The target is the CinA C-terminal domain-containing protein from Propionibacteriales, possibly just one domain of it: MSDLAARVIATLAERSVSLASAESLTGGLIGATLTAVPGASRVYIGGMIAYATQMKSVLLGVDPDLIRRHTVISAEVALDMAVGLQERTDADWVIAVTGVAGPDGQDGHAPGEVWICVLGPRVPSTPQVQQVQRFDFAGDREEIRRQTVDAALGIVLRAASPV

The starting design is a 90-residue minibinder: MTKEEFEEVAIFFFDRLMDLAERSKNREVREFFLRRSLKKLVRDLKQEGASERKIKKVEKLFEKEFYKAERLKDYESAKRAFRKEVKKIR

Modelled complex:
């Protein structure tokens, strides 16, 4: 169980805000990592695993034209996955991840290329936190998947922490 | 919190709820979104310093207009009705 997951749950619970996740390469590992924390249900409300390319459109409403233009390994698709998840769940915070776990590449992208999007709460008077970041993780399939989880949780923790 | 700020926050969450409800085919799911939207509304209004009296009034309006929209199956009209009614809260 990651110390990051416990910190994310505690931080968001203190603020009474919710979290949801849209996963691809991680196959549910973000949700599994978060729900392993006792008390996670106070924060984590659910997620979607949009593993196949077409399932990103079916489950999350990702624009098929974005997929065609940019491939699923892209900032644009990661953002659209997050937007679609937030629209569907009404979660305060959302994570979306898409990338190549390997061992083979995908759509011209090498193993370890991962895009992570974190969106914060939508409120009338404050610009929404929106972070879309590219990572190039080293290691085998399981290491890339685990690094993706840790990076995503780290982004949420930093973004949700007050200044 | 100004009257205009109060109205803006309330309208924002109600419009969002109507959009969620319109896309949700299951009544229990729409009820889930109602309860979450109310929680967010109350949380934000308290943080902005709205009075408990005004918060109670807008909660009642929120539910009233939601269930009216459910019965009439007309979420766009509910948005307009809510905008008119929220301005009456003192």
């Amino acid at each position: 169980m990651s110390d990051l997951a416990a910190r994310v749950i505690a931080t968001l619970a203190e603020r009474s805000v919710s979290l949801a996740s849209a996963e691809s390469l991680t196959g549910g590992l973000i949700g599994a990592t978060l729900t392993a924390v006792p008390g996670a249900s106070r924060v984590y409300i659910g997620g979607m695993i949009a593993y196949a390319t077409q399932m990103k459109s079916v489950l999350l409403g990702v624009d098929p034209d974005l997929i065609r233009r940019h491939t699923v390994i892209s900032a644009e698709v990661a953002l659209d996955m997050a937007v679609g998840l937030q629209e569907r769940t009404d979660a305060d915070w959302v994570i979306a991840v898409t990338g190549v776990a390997g061992p083979d590449g995908q759509d011209g992208h090498a193993p370890g290329e991962v895009w992570i999007c974190v969106l914060g709460p939508r409120v009338p008077s404050t610009p929404q936190v929106q972070q879309v970041q590219r990572f190039d993780f080293a290691g085998d399939r399981e290491e890339i998947r685990r690094q993706t989880v840790d990076a995503a949780l780290g982004i949420v923790l930093r973004a949700a922490s007050p200044v | 919190m100004t009257k205009e700020e109060f109205e803006e926050v309330a309208i924002f969450f109600f419009d969002r709820l109507m959009d969620l409800a319109e896309r949700s085919k299951n009544r229990e799911v729409r009820e889930f979104f109602l309860r979450r939207s109310l929680k967010k509304l109350v949380r934000d209004l308290k943080q902005e310093g709205a009075s408990e009296r005004k918060i109670k009034k807008v909660e009642k309006l929120f539910e009233k207009e939601f269930y009216k929209a459910e019965r009439l199956k007309d979420y766009e009209s509910a948005k307009r009705a809510f905008r008119k009614e929220v301005k009456k809260i003192r």

The site combines polar target residues (Ser16, Ser18, Glu87, Asp90 and Asp92) with a loop formed by Arg122, Val123 and Pro124. The binder faces it with its first two helices. All structures and binding changes here come from computation, not experiment. Each candidate is compared with the parent sequence, the best design up to that point, and edited positions always belong to the binder.

## Position 37

Ser37, in the second helix, only grazes target Asp90. What does p.Ser37Arg do beside that acid?

The candidate ranks worse and is dropped. Arg37 packs against Asp90 and forms a salt bridge with it, and binder Asp44 settles against target Val123, but binder Arg16 loses its hydrogen bond to the backbone of target Gln86. With binder Arg16, Arg36 and Lys40 already engaging Asp90, another positive charge may crowd this setting.

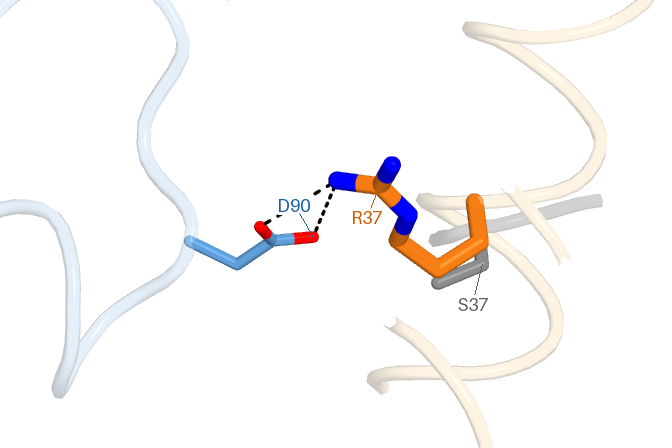
p.Ser37Arg beside target Asp90, with the old side chain gray, the new one orange and the target blue. The close-ups each come from a single predicted structure, whose polar contacts are dashed; the text follows the consensus of the predictions, so the two can differ.

## Positions 10 and 44

Ala10, in the first helix, has no lasting target contact, and Asp44, in the second, brushes target Val123. How does p.Ala10Gly + p.Asp44Tyr fare?

It is a better predicted binder and becomes the parent sequence. Gly10 stays clear of the target, while Tyr44 lies against Val123 and Pro124. An aromatic ring plausibly suits these nonpolar residues better than a carboxylate, although neither edit is tested alone.

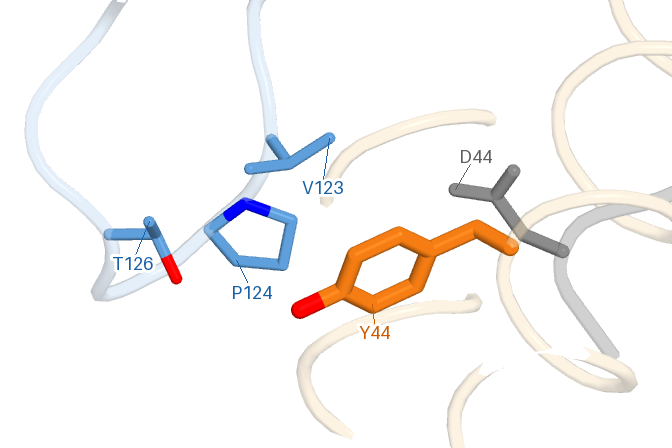
p.Asp44Tyr with target Val123, Pro124 and Thr126.

## Position 43

Arg43 hydrogen-bonds to the backbone of target Ser16 and pairs with target Asp92. What happens with p.Arg43Tyr?

This candidate ranks worse, so arginine stays. Tyr43 rests against target Arg15 but keeps neither polar interaction, and binder Arg16 lets go of target Gln86. The new packing probably cannot repay the lost charge pairing and hydrogen bond.

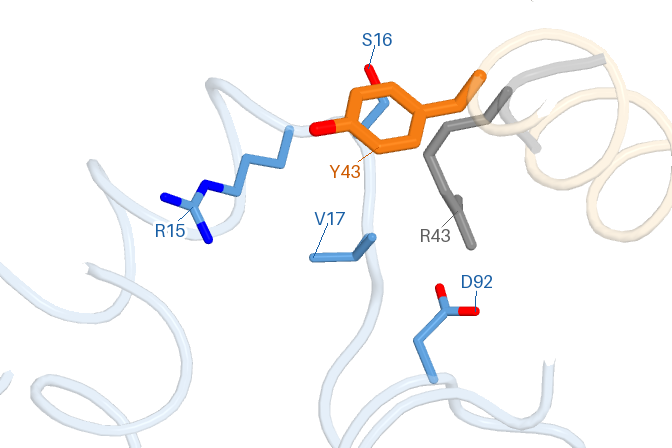
p.Arg43Tyr with target Arg15, Ser16, Val17 and Asp92.

## Positions 12, 13, 16 and 36

Phe12 covers the target's Arg122–Pro124 loop, which Phe13 skims. Arg16, though near the like charge of target Arg122, pairs with target Glu87 and Asp90 and bonds to the backbone of Gln86 and Glu87. Arg36 hydrogen-bonds to target Ser18. Where does p.Phe12Ile + p.Phe13Leu + p.Arg16Gln + p.Arg36Gln lead?

It ranks far worse and is discarded. No reliable binding arrangement emerges, so new contacts cannot be read. Losing aromatic surface and positive charge together may weaken both the nonpolar and the acidic contacts.

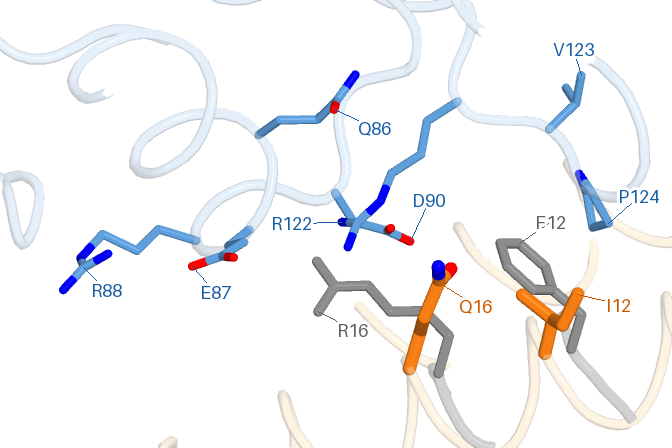
p.Arg16Gln + p.Phe12Ile with target Gln86, Glu87, Asp90 and the Arg122–Pro124 loop.

## Positions 12, 33, 43 and 44

Phe12 and Tyr44 lie on the target's Pro124 loop, Phe33 leans on target Asp90, and Arg43 holds target Ser16 and Asp92. How does p.Phe12Lys + p.Phe33Tyr + p.Arg43Gln + p.Tyr44Asn compare?

The result is a far poorer predicted binder, with no trustworthy placement, and the parent sequence stands. Lysine may be repelled by target Arg122, and asparagine offers little nonpolar surface, but blame cannot be assigned to one edit.

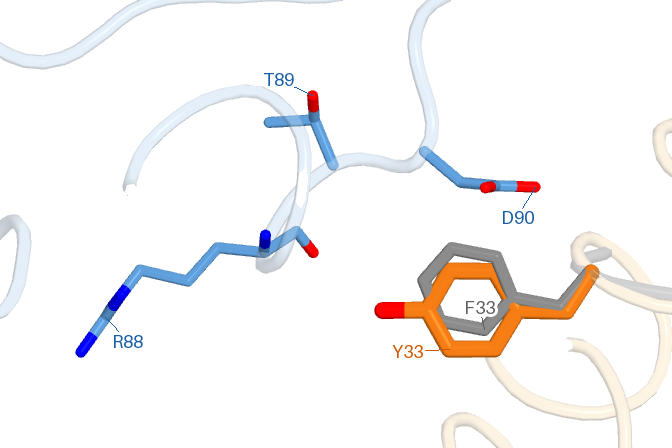
p.Phe33Tyr, laid onto the parent's pose, with target Arg88, Thr89 and Asp90.

## Positions 12 and 36

Phe12 spans target Arg122, Val123 and Pro124, while Arg36 reaches target Ser18. What follows from p.Phe12Leu + p.Arg36Pro?

The candidate ranks far worse, docks without certainty and is set aside. Proline lacks the backbone NH that a helix uses for hydrogen bonding, so it may distort the second helix. Leucine may also cover the target loop less fully than phenylalanine.

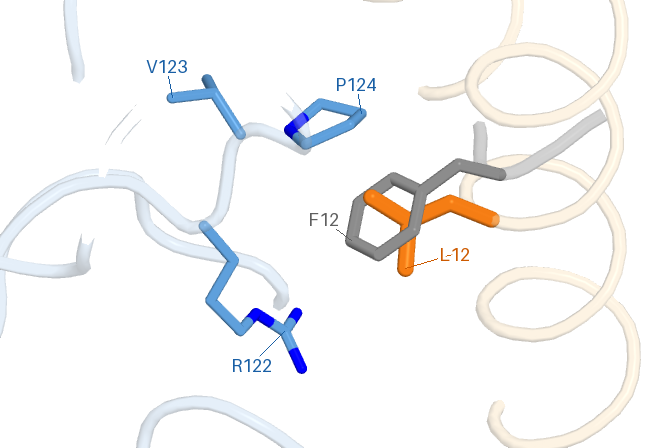
p.Phe12Leu with target Arg122, Val123 and Pro124.

## Positions 33 and 43

Phe33 rests on target Asp90, and Arg43 links target Ser16 and Asp92. What is the effect of p.Phe33Ile + p.Arg43Glu?

A far poorer predicted binder results, and neither edit is kept. Its position on the target is unresolved. Glutamate would set a negative charge against Asp92, a likely penalty, and branched isoleucine may not reproduce the ring's fit.

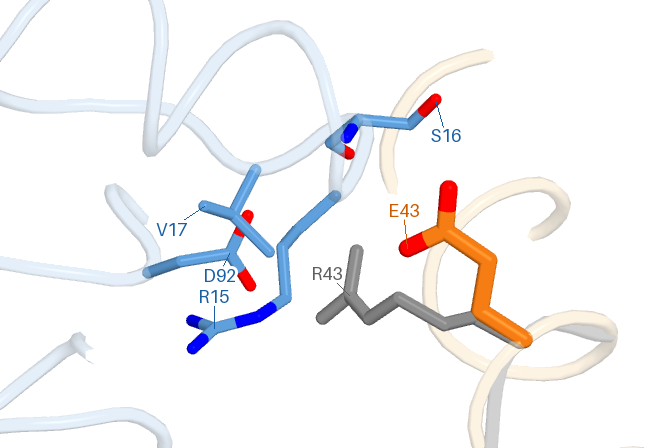
p.Arg43Glu, overlaid on the parent's pose, with target Arg15, Ser16, Val17 and Asp92.

## Position 9

Val9, in the first helix, sits against target Pro124. Which way does p.Val9Ala move the design?

It ranks better and becomes the parent sequence. Ala9 makes only glancing contact with Pro124, so added packing here does not explain the gain. Alanine favors helices more than valine does, and its smaller size may let neighboring rings settle against the loop.

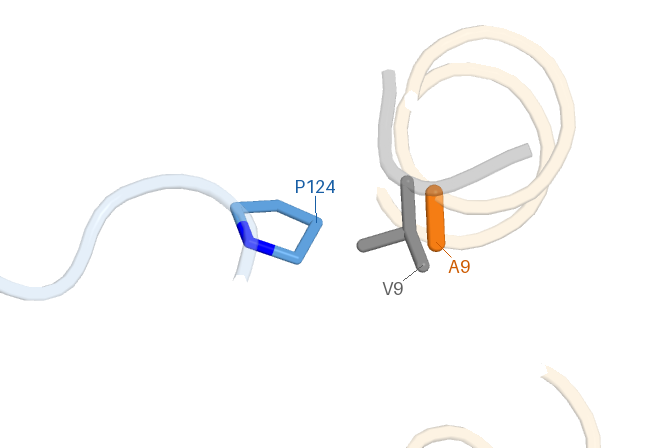
p.Val9Ala beside target Pro124.

## Positions 34 and 60

Neither Leu34 in the second helix nor Lys60 in the third touches the target consistently. What does p.Leu34Phe + p.Lys60Glu bring?

The candidate ranks about the same and is not adopted. Both new residues remain off the interface, which probably explains why. Binder Tyr44 gains a hydrogen bond to the backbone of target Pro124, without evident benefit.

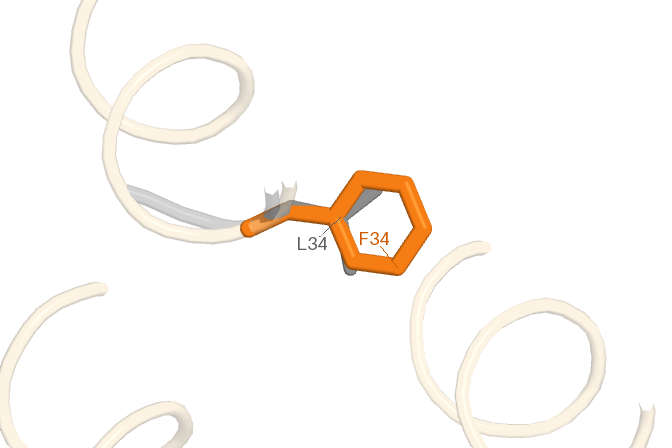
p.Leu34Phe, with no target residue near enough to draw.

## Positions 13 and 33

Phe13 now packs against target Pro124, and Phe33 against target Asp90. How does p.Phe13Leu + p.Phe33Met turn out?

It is a far poorer predicted binder, lacking a dependable docked structure, and both phenylalanines stay. The replacements are still hydrophobic, which suggests that ring shape or size matters at one or both positions, either against the target or within the binder's fold.

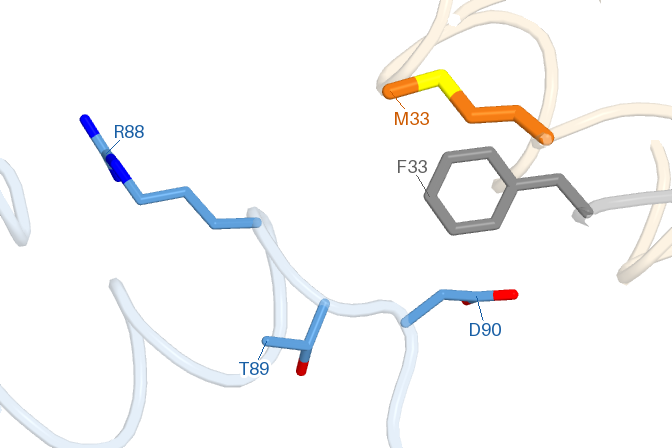
p.Phe33Met with target Arg88, Thr89 and Asp90.

## Position 60

Lys60 has no regular partner on the target. What does p.Lys60Glu do alone?

Predicted binding is essentially unchanged, as is the parent sequence. Glu60 finds no partner either, so charge here seems unimportant. Comparison with the earlier pair suggests that p.Leu34Phe is also roughly neutral.

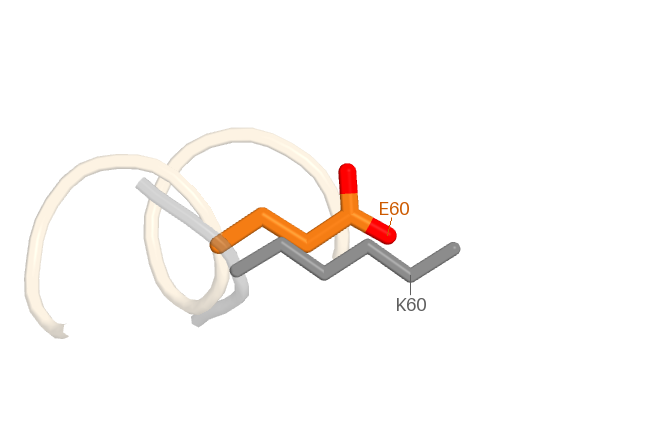
p.Lys60Glu, with no target residue within drawing range.

## Positions 36, 37, 58 and 71

Arg36 bonds to target Ser18 and Ser37 grazes target Asp90, while Val58 and Arg71, in the third helix, make no sustained target contact. How does p.Arg36Gln + p.Ser37Arg + p.Val58Ala + p.Arg71Lys perform?

This candidate ranks better, and all its edits enter the parent sequence. Gln36 merely brushes Ser18, Arg37 packs and forms a salt bridge with Asp90, and Ala58 and Lys71 stay off the interface. Binder Lys40 shifts its salt bridge from target Asp90 to Asp92. Binder Arg16 again loses its bond to target Gln86, so that bond appears dispensable.

Why might Arg37 fit now? Removing Arg36 could relieve crowding among positive charges. However, the parent sequence has changed since the earlier test, and no edit's share of this gain is isolated.

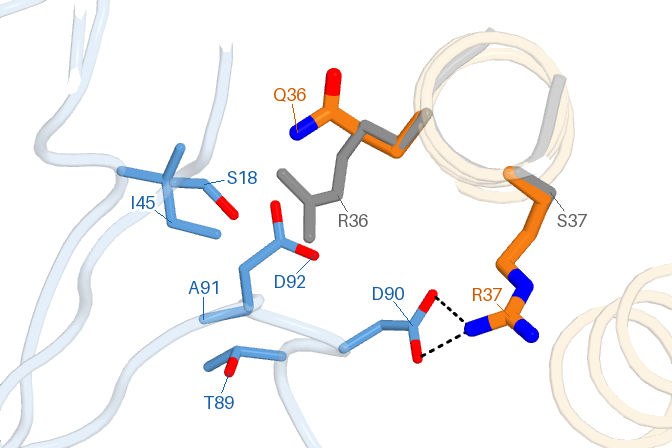
p.Arg36Gln + p.Ser37Arg with target Ser18, Thr89, Asp90 and Asp92.

## Positions 12, 37, 43 and 44

Phe12 and Tyr44 cover the target's Pro124 loop, Arg37 pairs with target Asp90, and Arg43 contacts target Ser16, Asp92 and now Val17. What comes of p.Phe12His + p.Arg37Lys + p.Arg43Trp + p.Tyr44Asp?

It ranks far worse and is rejected, with no credible complex to inspect. Histidine and aspartate bring polarity to the loop's nonpolar surface, and tryptophan cannot form a salt bridge with Asp92. Any of these could contribute.

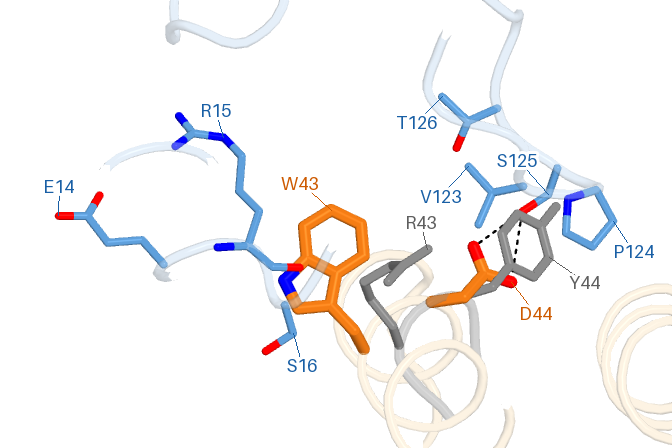
p.Arg43Trp + p.Tyr44Asp with target Arg15, Ser16, Val123 and Pro124.

## Positions 13, 33, 40 and 43

Phe13 meets target Pro124 and Phe33 meets target Asp90. Lys40 bonds to the Asp90 backbone and pairs with target Asp92, as does Arg43 with the latter. How does p.Phe13Ser + p.Phe33Leu + p.Lys40Arg + p.Arg43Lys rank?

Far worse: its placement is uncertain, and the parent sequence remains. Charge is conserved, so the likely losses are aromatic packing or the particular reach and hydrogen-bond geometry of the original basic residues.

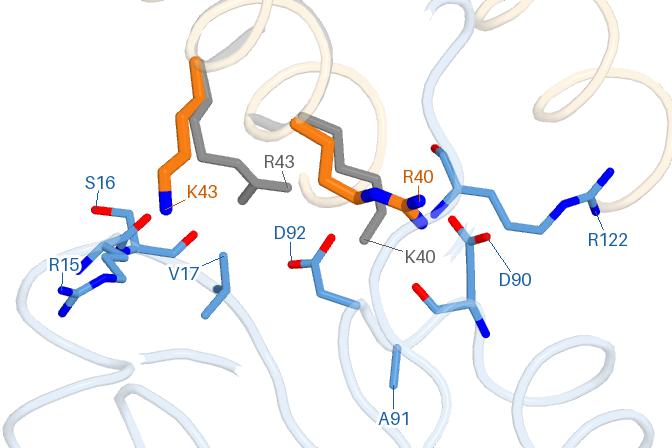
p.Lys40Arg + p.Arg43Lys, superimposed on the parent's pose, with target Ser16, Val17, Asp90 and Asp92.

## Positions 36, 40, 43 and 44

Gln36 skims target Ser18, Lys40 and Arg43 share target Asp92, and Tyr44 lies on target Val123 and Pro124. What about p.Gln36Leu + p.Lys40Glu + p.Arg43Tyr + p.Tyr44Leu?

The candidate is a far poorer predicted binder and is not retained. No convincing binding mode appears. Asp92 would lose its positive partners and face a glutamate instead, and p.Arg43Tyr already ranks worse alone in an earlier parent sequence.

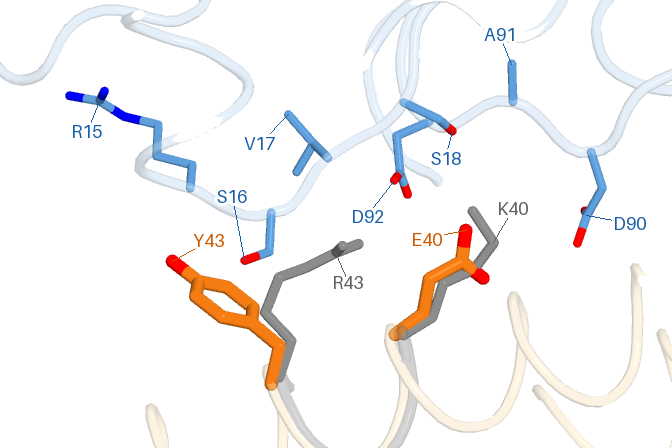
p.Arg43Tyr + p.Lys40Glu, placed on the parent's pose, with target Arg15, Ser16, Asp90 and Asp92.

## What the predictions favor

The best design carries p.Val9Ala + p.Ala10Gly + p.Arg36Gln + p.Ser37Arg + p.Asp44Tyr + p.Val58Ala + p.Arg71Lys. It ranks far better than the start, and its interface is predicted with confidence.

Its sequence is: MTKEEFEEAGIFFFDRLMDLAERSKNREVREFFLRQRLKKLVRYLKQEGASERKIKKAEKLFEKEFYKAEKLKDYESAKRAFRKEVKKIR

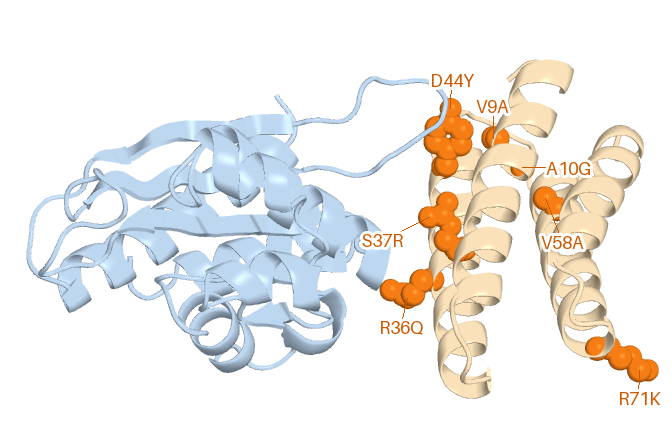
The final complex, with the target pale blue, the binder pale orange and side chains that differ from the start as orange spheres.

The predictions favor aromatic rings against the target's Arg122–Pro124 loop: binder Phe12, Phe13 and Tyr44, with a small alanine at position 9. Binder Phe33 and Leu20 add packing against target Asp90.

The target's acids favor well-placed positive charges. Binder Arg16 pairs with Glu87 and Asp90, Arg23 with Glu87, and Arg37 with Asp90, though Arg37 is favored only in a design that also has Gln36. Binder Lys40 and Arg43 pair with Asp92 while bonding to the target backbone at Asp90 and Ser16, respectively.

The predictions argue against tyrosine at binder position 43 and, less directly because those edits come in groups, against acids facing Asp92, proline within the second helix and replacing the interface rings, even with other hydrophobic side chains.